# Reshaping an antibody around a target's lone tryptophan

A single tryptophan sits on the first helix of the target, an HTH tetR-type domain-containing protein from *Dubosiella newyorkensis*. The binder, an antibody Fv, was modelled against this helix and the helices and loops nearby. All structures and binding outcomes here were computed, and none was measured.

Target sequence: MTTQSELSREWITQALYELLKTKPFASITNKEITDKAGLSHITIYRLFDSKEEIILKDLKTRIRKSFLKEYHIADLFDFYQSNQELIDCLYQNHLSI

Starting antibody: VH: EVQLVESGGGLVQPGRSLKLSCLASGSIASINVMKWIRQAPGKGLEWVASISRSGKYIYYADTVKGRFTISRDNARNTLYLQMTSLRSEDTALYYCAALREDDDGRISEFWGPGTVVTVSS VL: EIVLTQSPTTMAASPGEKVTLNCLASSSVSYMTWYQQKSGASPKLWIYGTSNLASGVPNRFSGSGSGTSYSLAISSMEAEDVATYYCLHFNPASPSTFGAGTKLELK

Antibody residues are marked VH or VL and numbered sequentially along each chain. Each mutant was built from and compared with the working design, meaning the best one up to that point.

## VH Y57F + D102N + G105R

VH Y57 lay against target L19, D35 and K36, while VH D102 grazed target S40 and VH G105 grazed target Q4 and R46.

The predicted effect on target engagement was a large reduction, and the starting design was retained. The mutant had no reliable placement on the target, so its contacts could not show which swap was responsible.

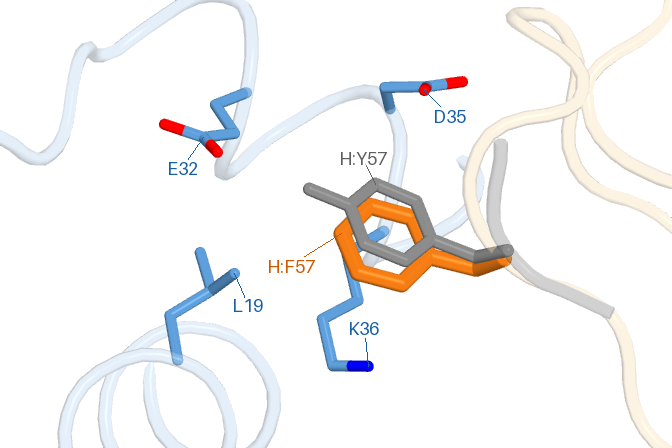
VH Y57F overlaid on the earlier pose near target L19, E32, D35 and K36, with the old side chain gray, the new one orange and target residues blue. Throughout, dashed lines are the polar contacts of just the one model drawn; a bond that most other predictions lack is treated as absent in the text.

## VL Y31F

VL Y31 packed against target L7 and the tryptophan, W11, to which it also hydrogen-bonded.

Relative to the working design, this swap strengthened the predicted association, and it was carried forward. VL F31 left W11 and settled against target E6, L7 and E10. Without a hydroxyl to satisfy, the ring may have fitted better along the leucine and the nonpolar stems of the glutamates.

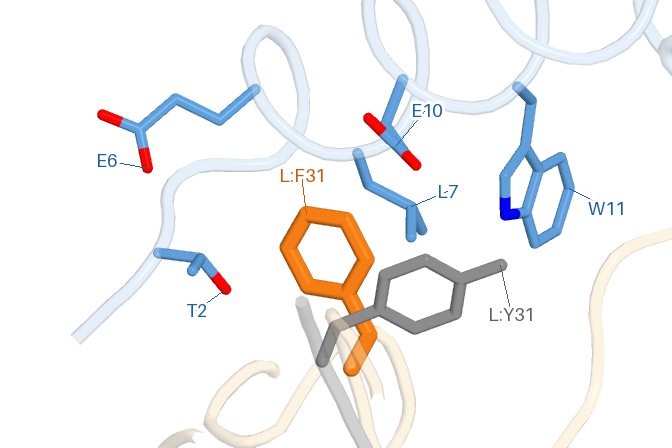
VL Y31F beside target E6, L7, E10 and W11.

## VH Y59W + VH E101H + VL F90W

VH Y59 hydrogen-bonded to target K36. VH E101 touched target L39 and T43 and hydrogen-bonded to S40 and T43. VL F90 rested on target W11.

The expectation was stronger binding, and all three swaps joined the working design. VH W59 packed against K36, and VL W90 stayed on W11. VH H101 kept the packing and a bond to the S40 backbone but gave up the side-chain bonds. VL P92 gained target Q14 and A15, although some contacts were lost elsewhere. Broader rings plausibly covered the site better, but no swap was tested alone.

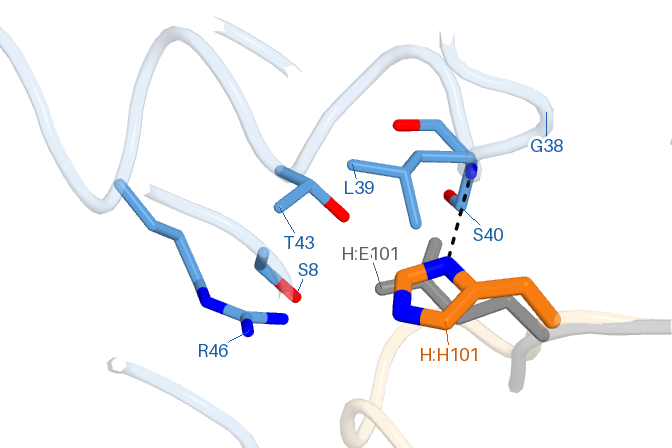
VH E101H among target L39, S40, T43 and R46.

## VH A29S + VH W59Y + VL F31Y

VH A29 had no lasting target contact, VH W59 lay on target K36, and VL F31 lined target E6, L7 and E10.

According to the structural model, binding decreased sharply, and the mutant was set aside. VH S29 made no steady contact either, VH Y59 bonded to the K36 backbone, and VL Y31 lost E6. VL P92 also left K36. Thinner packing around that lysine may have contributed.

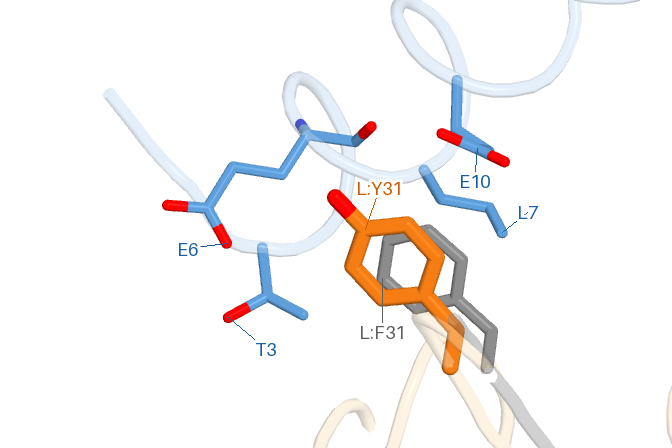
VL F31Y near target T3, E6, L7 and E10.

## VH N32A + VH Y57N + VL N52H

VH N32 touched target G38 and hydrogen-bonded to the backbone of target L39. VH Y57 covered target L19, D35 and K36, and VL N52 bonded to target T3.

With these swaps made, predicted binding went far down, so none was kept. VH A32 lost the backbone bond. VH N57 bonded to D35 and K36 but no longer reached L19, and the salt bridge from VH K56 to target E32 disappeared. VL H52 met target T3 and Q4. The new polar contacts apparently could not replace what was removed.

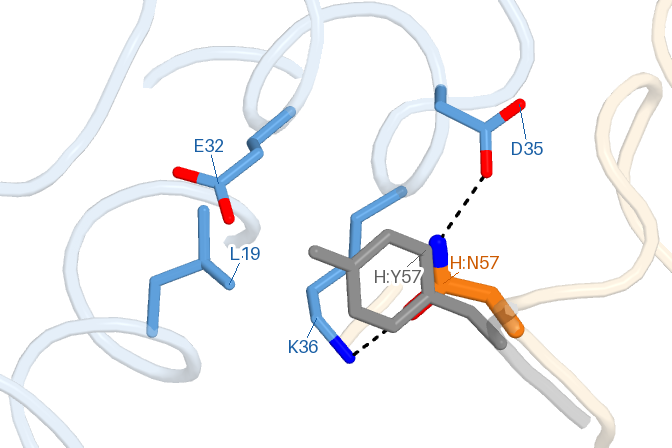
VH Y57N beside target L19, E32, D35 and K36.

## VH L99F + VL F31Y + VL W90F

VH L99 only brushed target G38, VL F31 lay along target E6, L7 and E10, and VL W90 sat on target W11.

Predicted engagement was comparable to that of the working design, which stayed in place. All three new rings touched W11, and VL Y31 regained its hydrogen bond there. However, VH I107 lost W11 and VL P92 lost target Q14 and A15. Gains and losses may have cancelled.

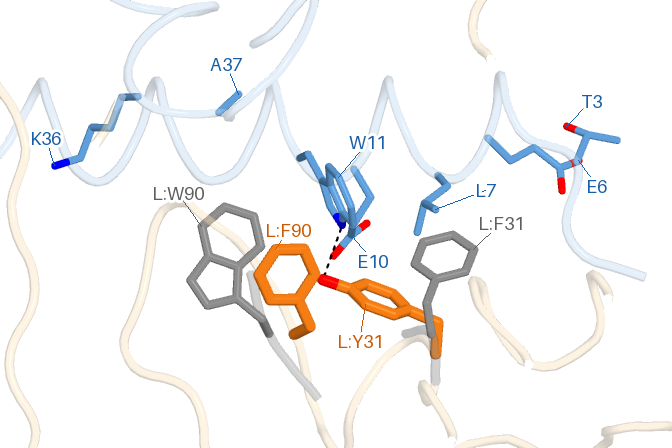
VL F31Y + W90F with target E6, L7, E10, W11, K36 and A37.

## VH N32S + K56S + I107D

VH N32 held the backbone of target L39. VH K56 formed a salt bridge with target E32, though it lay near the like charge of target K23. VH I107 packed against target W11.

These swaps greatly weakened the predicted association and were dropped. The model could not settle on a bound arrangement. Placing a carboxylate against tryptophan was a plausible cost, as was removing the salt bridge.

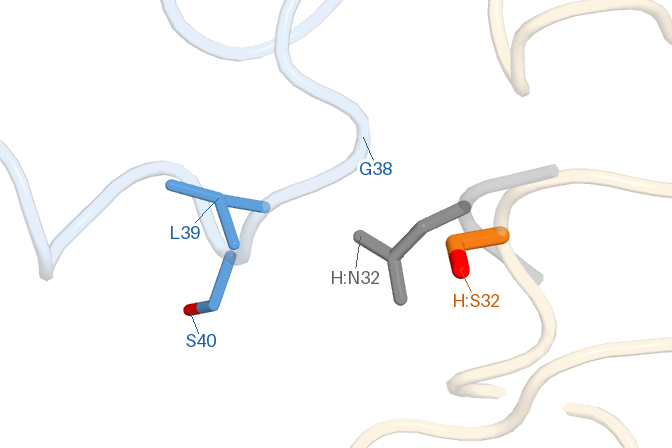
VH N32S superimposed on the earlier pose near target G38, L39 and S40.

## VH S52D + VL W90G + VL A93S

VH S52 hydrogen-bonded to target D35, VL W90 lay on target W11, and VL A93 touched target E18.

Binding was expected to be much weaker, and the working design stood. No dependable pose emerged. Aspartate would probably repel D35, and glycine would leave a gap beside W11, but these effects could not be separated.

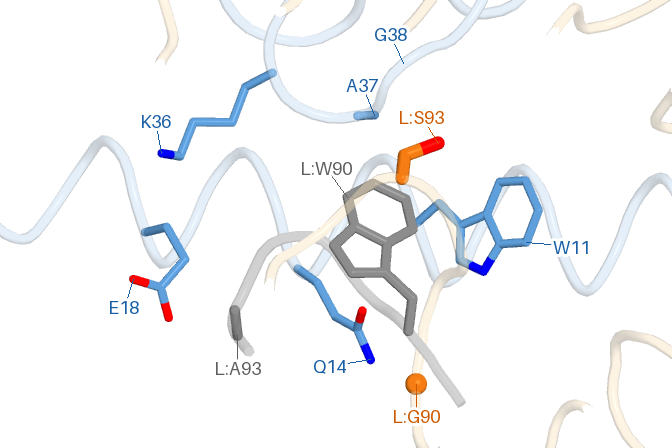
VL W90G + A93S with target W11, Q14, E18 and K36.

## VH W59F + L99F + R106G

VH W59 rested on target K36, while VH L99 and VH R106 only skimmed target G38 and Q4, respectively.

The model indicated a steep decrease in binding, and the mutant was discarded. Its position on the target was uncertain. VH L99F had appeared earlier without a net penalty, so suspicion fell more on the smaller ring at VH 59 or the added flexibility of glycine in CDR-H3.

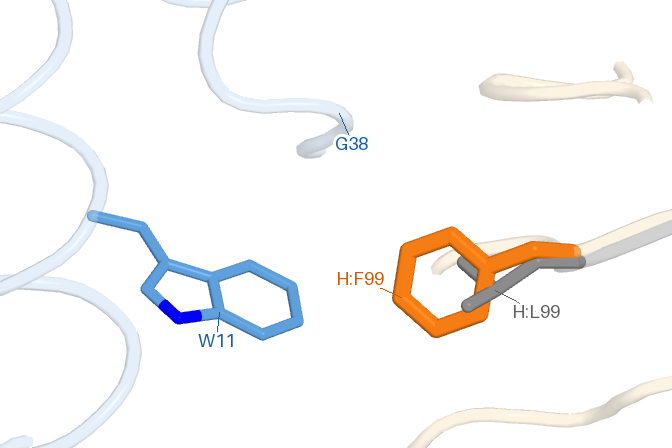
VH L99F laid onto the earlier pose near target W11 and G38.

## VH S54K + VH R106L + VL F31H

VH S54 hydrogen-bonded to target D35 through both backbone and side chain. VH R106 grazed target Q4, and VL F31 packed along target E6, L7 and E10.

Predicted binding went down with these swaps, and they were not adopted. VH K54 approached the like-charged target K31. VH S52 and the VH R53 backbone also let go of D35, although R53 gained a salt bridge to it. VH L106 remained peripheral, and VL H31 touched L7 and W11. The disrupted bonding around D35 was a likely cost.

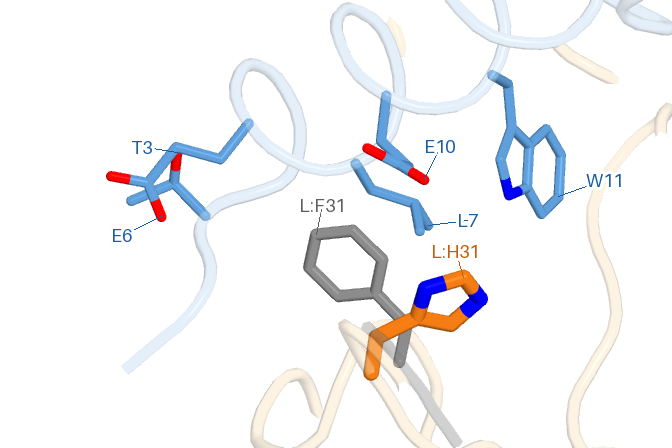
VL F31H beside target E6, L7, E10 and W11.

## VH Y57K + VH D102L + VL A93R

VH Y57 spanned target L19, D35 and K36. VH D102 brushed target S40, and VL A93 met target E18.

Computed engagement was greatly reduced, leaving the working design unchanged. No trustworthy complex was obtained. Lysine would replace a flat packing surface with a positive charge near K36, which may have hurt, although the accompanying swaps clouded that reading.

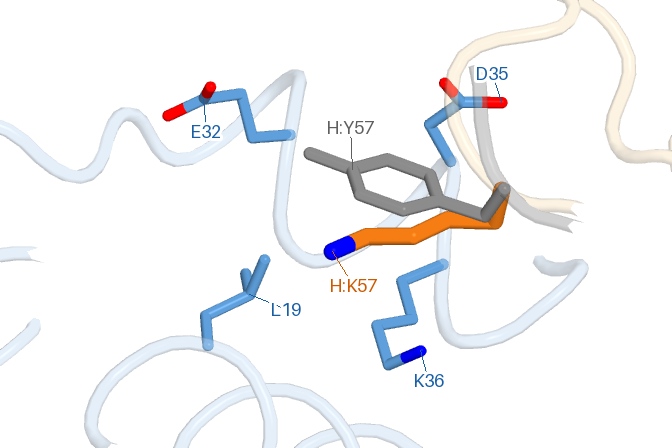
VH Y57K overlaid on the earlier pose near target L19, E32, D35 and K36.

## VH S54R

In the working design, VH S54 was part of the CDR-H2 hydrogen-bond cluster around target D35.

This swap alone greatly weakened the predicted association and was rejected. The model found no convincing way to seat the mutant. Arginine might seem a natural partner for aspartate, but this result and the earlier lysine mutant suggested that the spot needed a short hydrogen-bonding side chain, especially with target K31 nearby.

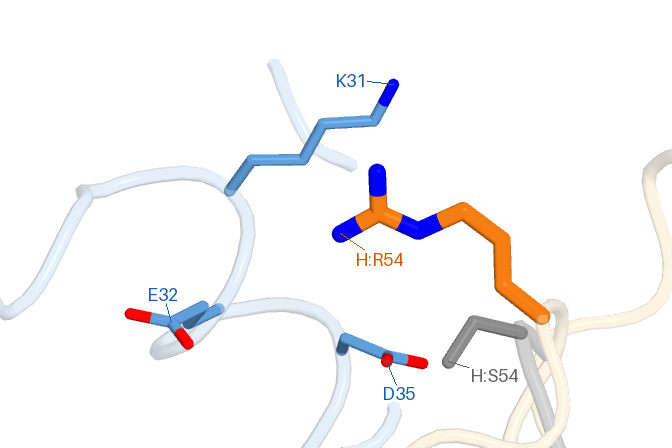
VH S54R superimposed on the earlier pose near target K31, E32 and D35.

## VH W59Q + VH D102S + VL W90F

VH W59 covered target K36, VH D102 lay at the edge of target S40, and VL W90 pressed on target W11.

The forecast was much weaker binding, so the working design remained. VH Q59 scarcely reached K36, VH S102 stayed marginal, and VL F90 kept W11. VL P92 lost target Q14, A15 and K36. VL W90F had been tolerated in other company, which made the missing ring at VH 59 a plausible cause.

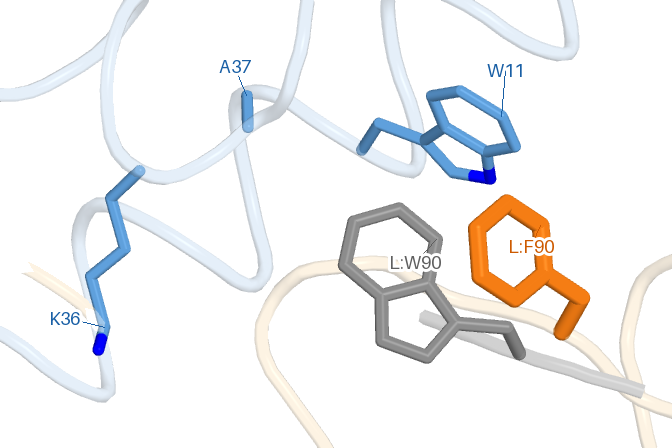
VL W90F with target W11, K36 and A37.

## VH G105Y + VL N52T + VL W90I

VH G105 lightly touched target Q4 and R46, VL N52 bonded to target T3, and VL W90 packed against target W11.

In the model, binding fell steeply, and these swaps were left behind. VH Y105 reached target Q4, S5, T43 and L47, VL T52 touched Q4, and VL I90 still met W11. Yet VL Y48 lost its bond to Q4, and VL P92 again lost target Q14 and A15, as it had whenever a modelled pose showed W90 replaced. The tryptophan may have helped seat CDR-L3.

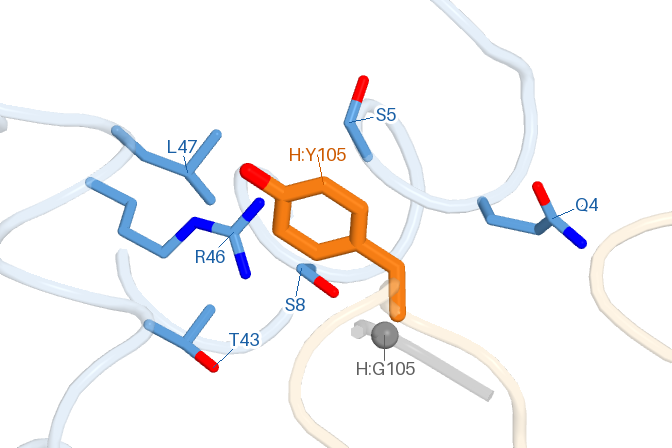
VH G105Y among target Q4, S5, T43, R46 and L47.

## VH D104Y + VH I107F + VL Y48Q

VH D104 grazed target Q4 and R46, VH I107 touched target W11, and the framework residue VL Y48 hydrogen-bonded to Q4.

With these swaps, predicted binding went up, and all were carried forward. VH F107 bridged target L7, W11 and L39, VL Q48 packed against L7, and VH Y104 only brushed R46. VH N32 also regained its packing on L39. The phenyl ring's wider hydrophobic reach was an appealing explanation, though its effect was not isolated.

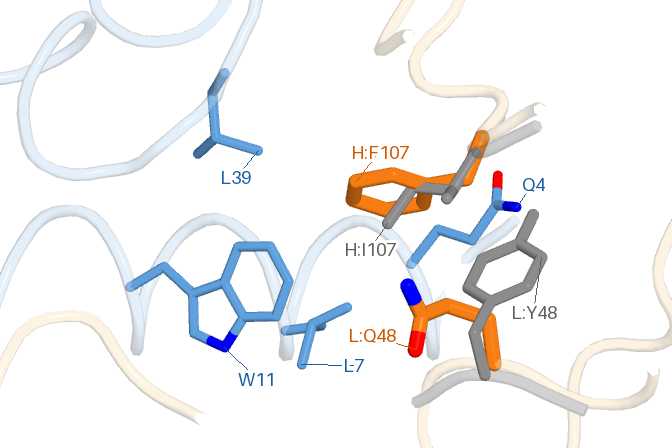
VH I107F + VL Y48Q with target Q4, L7, W11 and L39.

## What this target wants from a binder

That last mutant was the best overall, with a confidently modelled interface and far better predicted binding than the start. It carried VH Y59W + E101H + D104Y + I107F and VL Y31F + Y48Q + F90W.

Final antibody: VH: EVQLVESGGGLVQPGRSLKLSCLASGSIASINVMKWIRQAPGKGLEWVASISRSGKYIWYADTVKGRFTISRDNARNTLYLQMTSLRSEDTALYYCAALRHDDYGRFSEFWGPGTVVTVSS VL: EIVLTQSPTTMAASPGEKVTLNCLASSSVSFMTWYQQKSGASPKLWIQGTSNLASGVPNRFSGSGSGTSYSLAISSMEAEDVATYYCLHWNPASPSTFGAGTKLELK

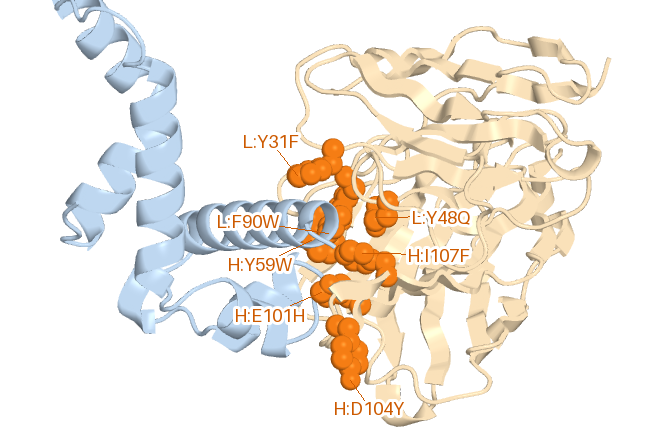
The whole final complex, with the target pale blue, the antibody pale orange and side chains that differ from the start shown as orange spheres.

The predictions favored aromatic cover for target L7, W11 and L39, supplied by VH F107 and VL W90, with VL P92 alongside. VL F31, the only gain traced to a single swap, lay against target E6, L7 and E10. Around target K36, the favored arrangement was tryptophan at VH 59 and tyrosine at VH 57, though both were only ever changed alongside other positions.

Polar contacts appeared to need a close fit. The best design kept the small VH S52 and S54 on target D35, and VH K56 paired with target E32. VH N32 and H101 bonded to the backbone of target L39 and S40.

The predictions argued most directly against a long, positive side chain at VH 54. More tentatively, they disfavored acidic residues facing target D35 or W11, smaller side chains at VH 57, VH 59 or VL 90, and adding contacts at the rim while giving up packing at the centre.